The binder covers a largely helical surface of a DUF7674 domain-containing protein from Actinomycetota. Leucine, valine and histidine side chains lie there among charged groups, and the adjoining loops carry several acidic residues. Every binding effect described here, like every structure, is a computational prediction rather than a measurement.

Target sequence: MSASTVAAIGGLVDAHRELTPVLAEHLQDNDGELLPHLVMADIVRWLVDHRETDPEVCQSILEWLEREYTRGPEDVRGLITVSGVELIPDPGQPGSELRDLLGPELKRVDPWLV

Starting binder sequence: NAQRARRWRRHIKLVLKEEKESQGLESELQHEAFEEFEEMAFNAADAALEAQEKFGLNEGDVLQALFDFIMEEFDKFKEFIKKLVEEEKNQ

This is the structural model for those sequences.
Amino acid sequence: MSASTVAAIGGLVDAHRELTPVLAEHLQDNDGELLPHLVMADIVRWLVDHRETDPEVCQSILEWLEREYTRGPEDVRGLITVSGVELIPDPGQPGSELRDLLGPELKRVDPWLV
Amino acid sequence: NAQRARRWRRHIKLVLKEEKESQGLESELQHEAFEEFEEMAFNAADAALEAQEKFGLNEGDVLQALFDFIMEEFDKFKEFIKKLVEEEKNQ
Repeated sequence: MSASTVAAIGGLVDAHRELTPVLAEHLQDNDGELLPHLVMADIVRWLVDHRETDPEVCQSILEWLEREYTRGPEDVRGLITVSGVELIPDPGQPGSELRDLLGPELKRVDPWLV
Repeated sequence: NAQRARRWRRHIKLVLKEEKESQGLESELQHEAFEEFEEMAFNAADAALEAQEKFGLNEGDVLQALFDFIMEEFDKFKEFIKKLVEEEKNQ
């Protein structure tokens, strides 16, 4: 894992404290180890689970990811692409509508919107 | 579907790379064992996707169950590596 991907996860959770339980459970389940790609997948599941109850928070999180993708190094962009946007549920599955909240840079890496 | 399988395999590969880096694999034999584990994980993902499509299961639930399985199996892989290291020291 890289320091940049760990920092991106830390920055995301710091900016959106609603995600604190996701990170805490991840660390508990993984013996205190932070695995950025696995945490990102858990964050996508959080977005799916809260898309109707907390739509503005979900939008803010996706906007944060857009900014970090735009300015981040290659490994952070890969984190957000492979374990973030690409794990948004496929069309026909609950949560696929999250892709409507993607900013323009993340839309370009979405396999269903390109 | 083949596109979802490719995306899940890429995601799995990156997660396992993070775990591999923490293990400090040294010998060619240890690296070959990791490659075999990775292939098992890819085969499990293919089977999980087949079941998801056949029975109409929730995609997120299947992916979570798949990772619970893979990470539990990786714990067994770590024990296997410890045994290989001890045997190499005794020879």

The 91-residue minibinder uses its first helix to reach target M1, L35 to L38 and V82 to D90, while its third helix meets target L38, R45, L87, D90 and Q93. Each round mutates the best design so far, and only improvements are carried forward.

Round 1 makes E59V in helix 3. E59 hydrogen-bonds to the backbone of target D90, close to that residue's own negative charge, and holds target Q93 through packing and a backbone hydrogen bond. For E59V, the model expects binding to fall steeply. No reliable bound arrangement emerges, perhaps because valine cannot supply the side-chain hydrogen bond.

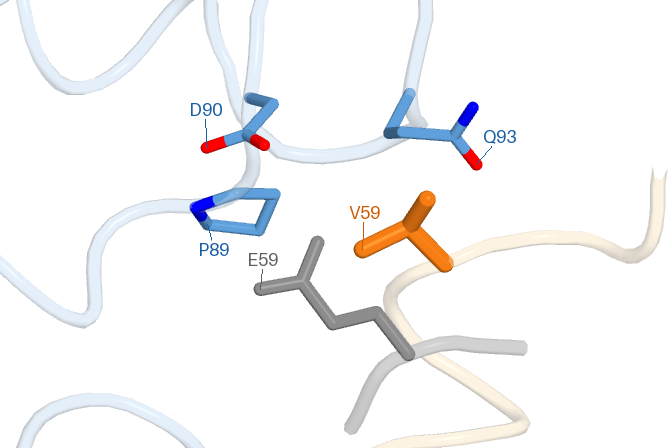
E59V is shown near target P89, D90 and Q93, with the old side chain gray, the new one orange and target residues blue. These views use one predicted model apiece and draw its polar contacts as dashes; some don't hold up in repeat predictions, and the text doesn't count them.

Round 2 tries E59Q at the same contact with target D90 and Q93. Checked in silico, it looks like a major downgrade, again without a dependable complex. Glutamine keeps glutamate's size, which suggests that the carboxylate itself matters despite the nearby like charge.

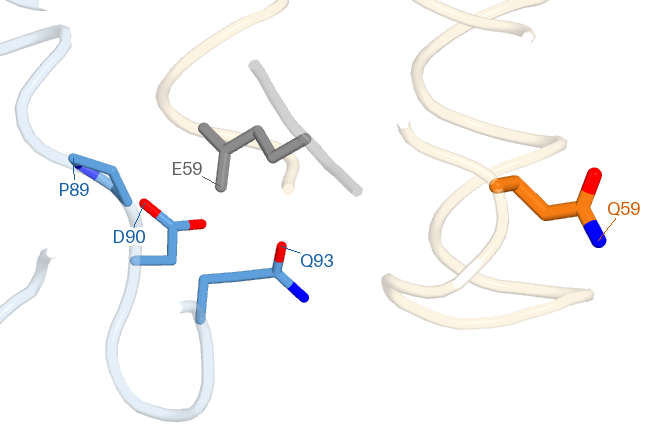
E59Q, overlaid on the earlier pose, lies near target P89, D90 and Q93.

Round 3 makes E18D/D75K. In helix 1, E18 rests against target M1, L35 and H37 and hydrogen-bonds to the H37 backbone; D75, in helix 3, has no steady partner. With both in place, predicted binding is stronger, and the pair is kept. D18 retains only target M1, K75 grazes target D29 and D31, and binder H11 gains contact with target H37. Reversing a charge beside an acidic loop may help, but neither mutation is tested alone.

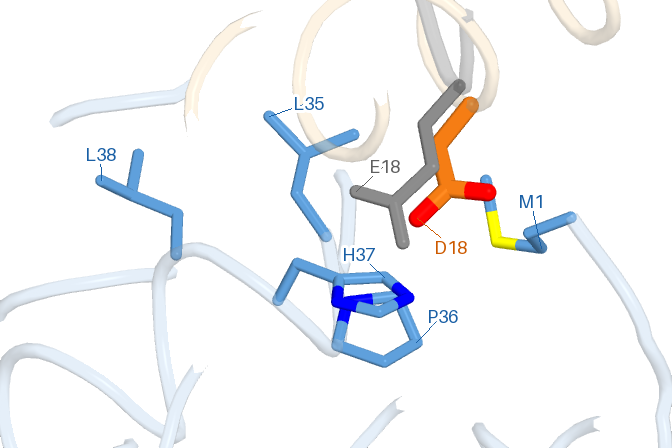
E18D is shown with target M1 and L35 to L38.

Round 4 makes V15T/D18M in helix 1, where V15 lies against target H37 and L38, and D18 against target M1. The model expects binding to drop sharply and cannot place the binder with confidence. A hydroxyl in a nonpolar contact, a longer uncharged residue at 18, or both could be responsible.

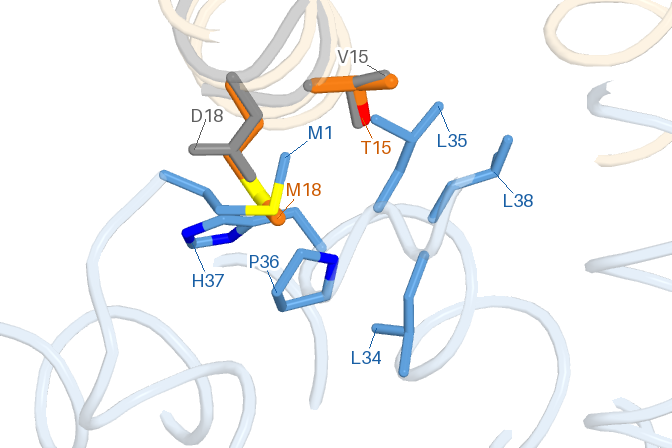
V15T/D18M, overlaid on the earlier pose, faces target M1 and L34 to L38.

Round 5, L14E, replaces a helix 1 leucine that covers target H37 and V82. In silico this looks like a severe downgrade, with no settled binding mode. The likely cost is stripping water from a charged group next to valine.

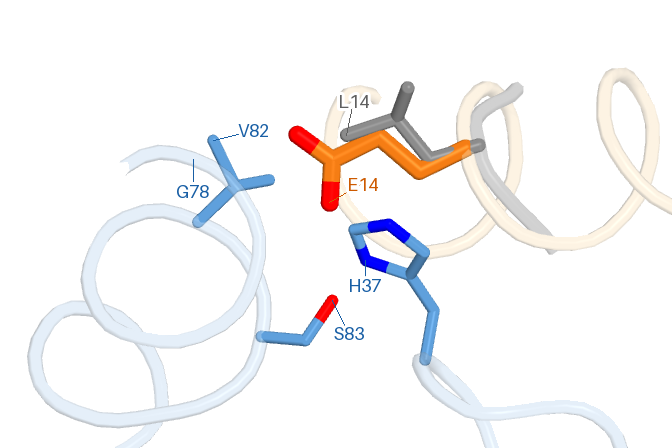
L14E, overlaid on the earlier pose, lies near target H37, V82 and S83.

Round 6 makes E21D/G60M. E21, in helix 1, hydrogen-bonds to the backbone of target M1, while G60, in helix 3, scarcely reaches target R45. Computed binding is stronger than for the best design so far, so both mutations are carried forward. D21 preserves the hydrogen bond, and M60 nestles against target V44, R45, V48 and P89. Binder D18 also bonds to the target H37 backbone, and binder K78 forms a salt bridge with target D31. Methionine plausibly fills space that glycine leaves empty, though D21 may contribute.

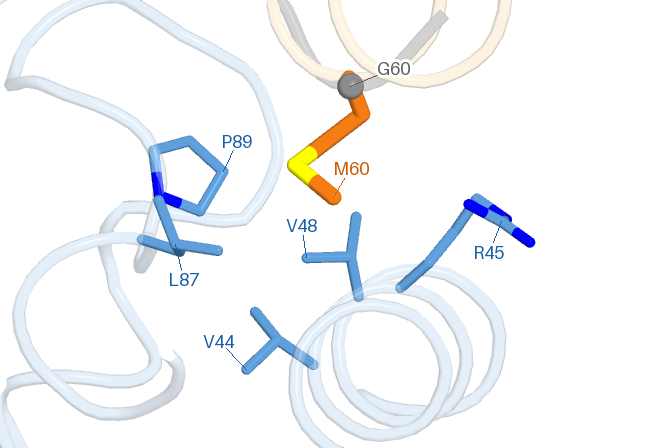
G60M is shown with target V44, R45, V48 and P89.

Round 7 makes R7P/L14I in helix 1. R7 lies along target E86 and P111 and pairs with target D90; L14 touches target H37 and V82. The model expects binding to fall a long way and finds no convincing complex. Proline removes the salt bridge and probably disturbs the helix, but the branched isoleucine cannot be excluded as a cause.

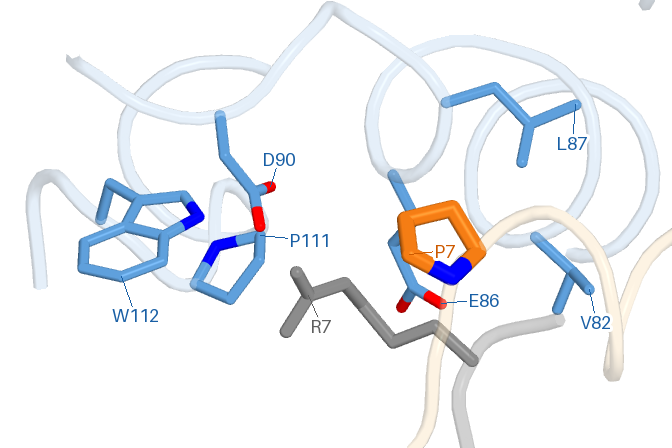
R7P, overlaid on the earlier pose, faces target E86, D90 and P111.

Round 8, E19M, changes a helix 1 glutamate that touches target L35 and sits close to target E33. Checked computationally, it looks like a large upgrade and is kept. M19 still meets target L35. Elsewhere, binder D18 gains target P36, binder M71 gains target N30, and binder L57 makes a backbone hydrogen bond to target Q93, while binder S22 loses its bond to target E33. Methionine probably relieves charge repulsion while giving the leucine a nonpolar partner.

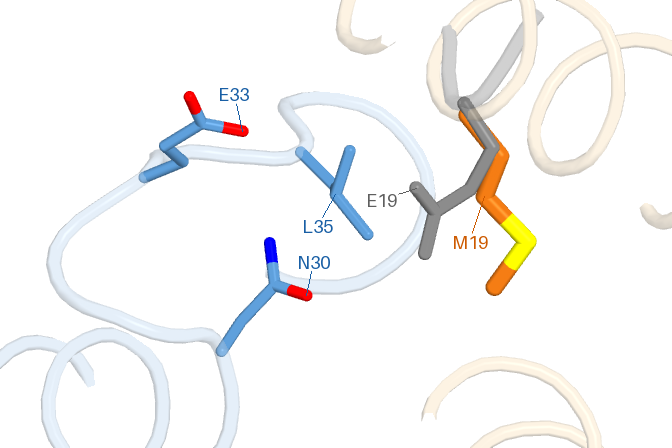
E19M is shown with target N30, E33 and L35.

Round 9 makes M71Q in helix 3, where methionine contacts target N30 and L38. With glutamine in place, predicted binding is about the same, so M71 stays. Q71 hydrogen-bonds to target N30 and still touches L38, apparently an even trade.

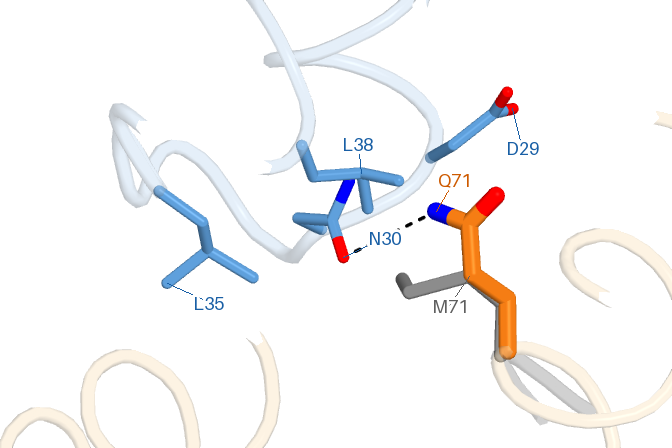
M71Q is shown with target N30 and L38.

Round 10 makes N58S/K78V. Loop residue N58 brushes target Q93 and P94; K78, in helix 3, hydrogen-bonds to target N30 and pairs with target D31. For this pair, the model expects binding to fall. S58 only grazes target Q93, V78 has no steady contact, and binder L57 loses its bond to Q93. Losing the lysine's polar contacts is a likely cause, although the loop change may share the cost.

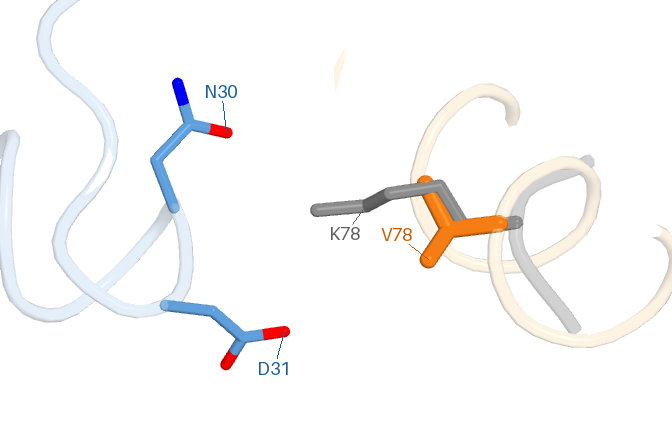
K78V is shown with target N30 and D31.

Round 11 tries D18W. The aspartate now touches target M1, L35 and P36 and bonds to the target H37 backbone. In silico, tryptophan looks like a large downgrade. It adds contact with target S2 and V6 but gives up the backbone bond, and hydrogen bonds from binder D21 to target M1 and binder K78 to target N30 also disappear. The added surface seems a poor substitute for these polar links.

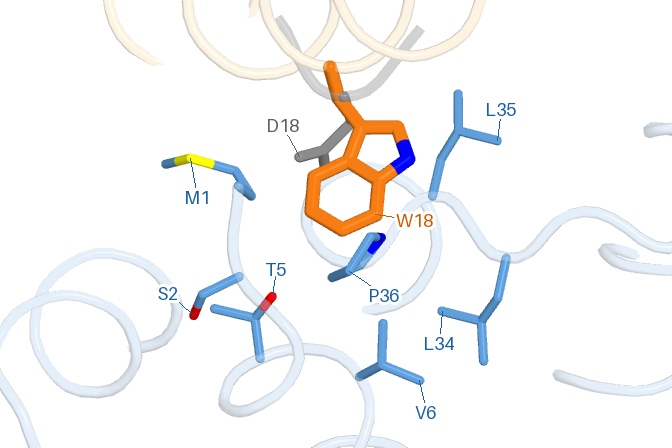
D18W is shown with target M1, S2, V6, L35 and P36.

Round 12 makes L14Y/Q64D, altering the leucine on target H37 and V82 and a helix 3 glutamine on target R45. Modelled binding is about level with the best design so far. Y14 keeps both partners and D64 forms a salt bridge with target R45, but binder L63 leaves target L87. Gains and losses may cancel.

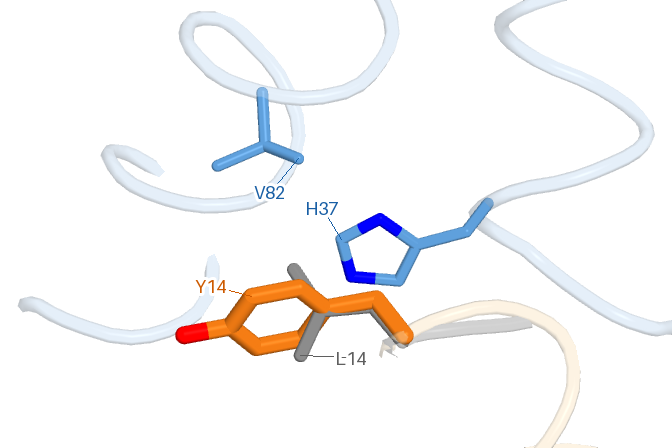
L14Y is shown with target H37 and V82.

Round 13, L14N, changes only the residue facing target H37 and V82. The model expects binding to hold. N14 gives up V82 but hydrogen-bonds to H37, and binder L63 again loses target L87. Since a neutral polar group is tolerated, the L14E penalty probably reflects charge.

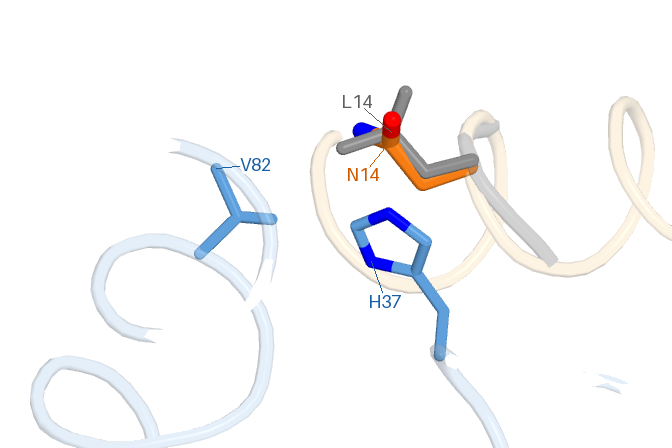
L14N is shown with target H37 and V82.

Round 14 makes R10Q/F67M. R10, in helix 1, forms a salt bridge with target E86; F67, in helix 3, leans on target L38. Computationally, the pair looks like a wash. Q10 now meets target V82 and M67 keeps target L38, so new packing may offset the lost bridge.

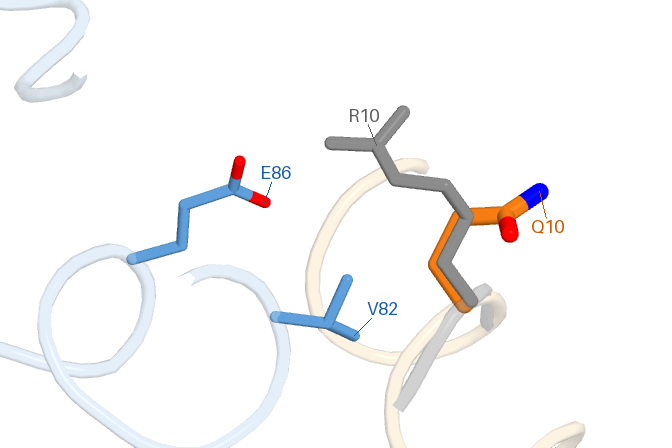
R10Q is shown with target V82 and E86.

Round 15, V15S, shrinks the side chain against target H37 and L38. With serine in place, predicted binding is essentially unchanged. S15 retains only L38, while binder M19 shifts from target L35 to L38 and binder S22 bonds to target E33, perhaps compensating. This tolerance points toward D18M as the problem in round 4, although serine and threonine need not behave alike.

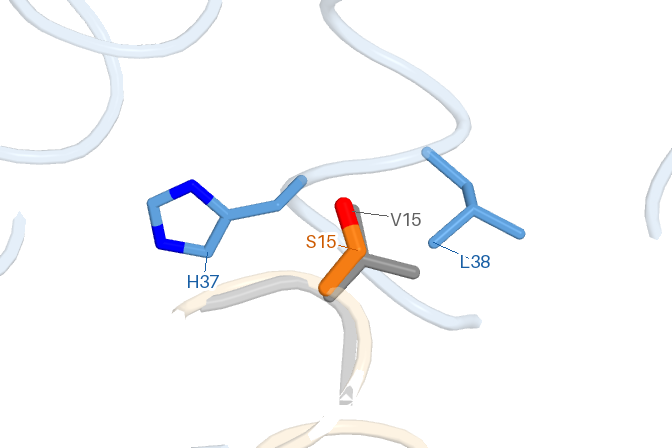
V15S is shown with target H37 and L38.

Round 16 makes M19Y at the contact with target L35. The model expects binding to fall sharply. Y19 still touches L35, but binder D18 loses target P36, binder L57 loses its bond to target Q93, and binder E59 no longer presses on target D90. The rigid ring may unseat contacts that flexible methionine accommodates.

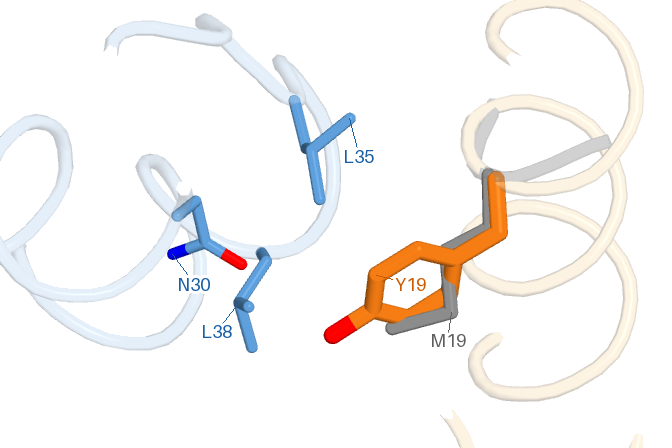
M19Y is shown with target N30, L35 and L38.

Round 17, N1S, alters the binder's first residue, which only skims target D90 and W112. In silico it looks neutral. S1 has no steady contact, and there is probably little here to lose.

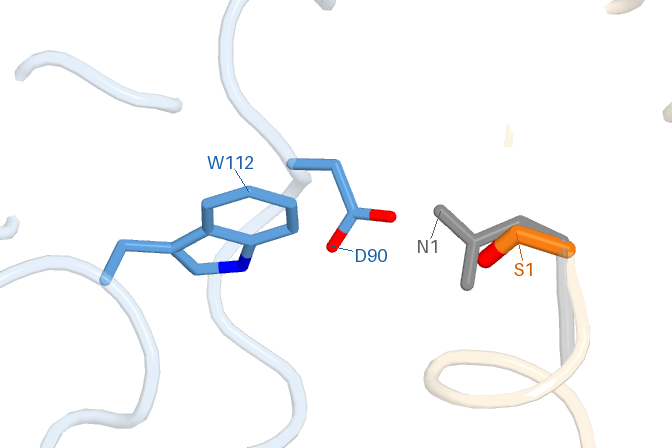
N1S is shown with target D90 and W112.

Round 18 makes Q64F/K75H in helix 3, where Q64 meets target R45 and K75 grazes target D29. Computed binding about matches the best design so far. F64 spreads over target A41, D42 and R45, H75 bonds to the target D29 backbone, and binder L57 loses its bond to target Q93. The contacts do not clearly explain why the wider footprint brings no gain.

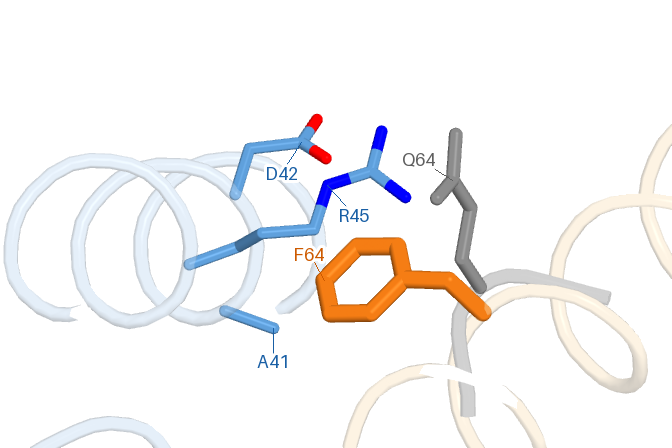
Q64F is shown with target A41, D42 and R45.

Round 19 makes S22W/M71H. S22 lightly touches target M1 and E33, and M71 lies on target N30 and L38. The model expects binding to hold steady. W22 covers target M1, E33 and L34 and bonds to the L34 backbone, while H71 turns to target D29 and bonds to its backbone. Binder K78 trades its bond to target N30 for a salt bridge with target E33. The new contacts seem merely to balance those surrendered.

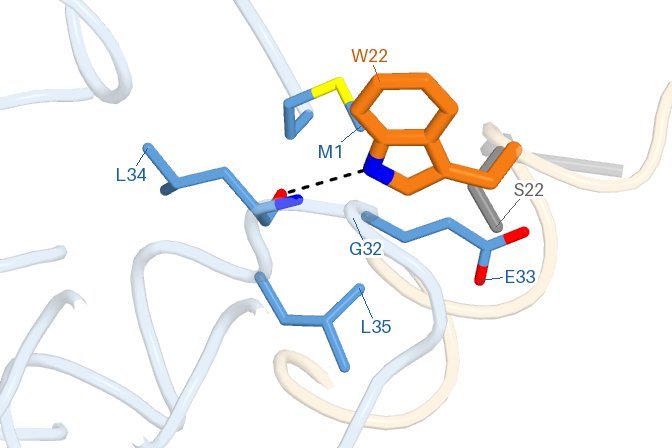
S22W is shown with target M1, E33 and L34.

The best design overall is that of round 8. It carries E18D/E19M/E21D/G60M/D75K and is predicted to bind far better than the start.

Final binder sequence: NAQRARRWRRHIKLVLKDMKDSQGLESELQHEAFEEFEEMAFNAADAALEAQEKFGLNEMDVLQALFDFIMEEFKKFKEFIKKLVEEEKNQ

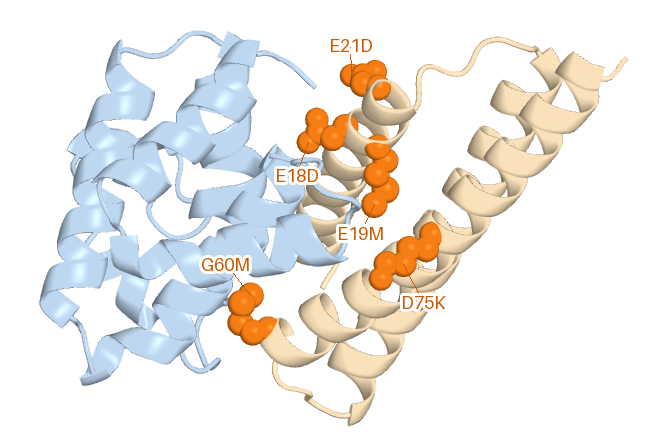
The final complex is shown with the target pale blue, the binder pale orange and the side chains that differ from the start as orange spheres.

Against this target, the predictions favor specific polar anchors combined with flexible nonpolar packing. On the binder, they favor glutamate at 59 for the target D90 backbone, and methionine at 19 against target L35, where an acid sits close to target E33. They also support aspartate at 18 for the target H37 backbone, methionine at 60 against target R45, V48 and P89, and positive residues at 7 and 78 facing target D90 and D31, although much of that evidence comes from paired mutations. Binder H11, which meets target S83 and L87, is never varied.

Binder positions 1, 10, 14, 15, 22, 64, 67 and 71 accept some substitutions without predicted gain, so more contact alone is not enough. The predictions argue against valine or glutamine at 59, a negative charge at 14, bulky aromatic rings at 18 or 19 and, probably, proline within the first helix.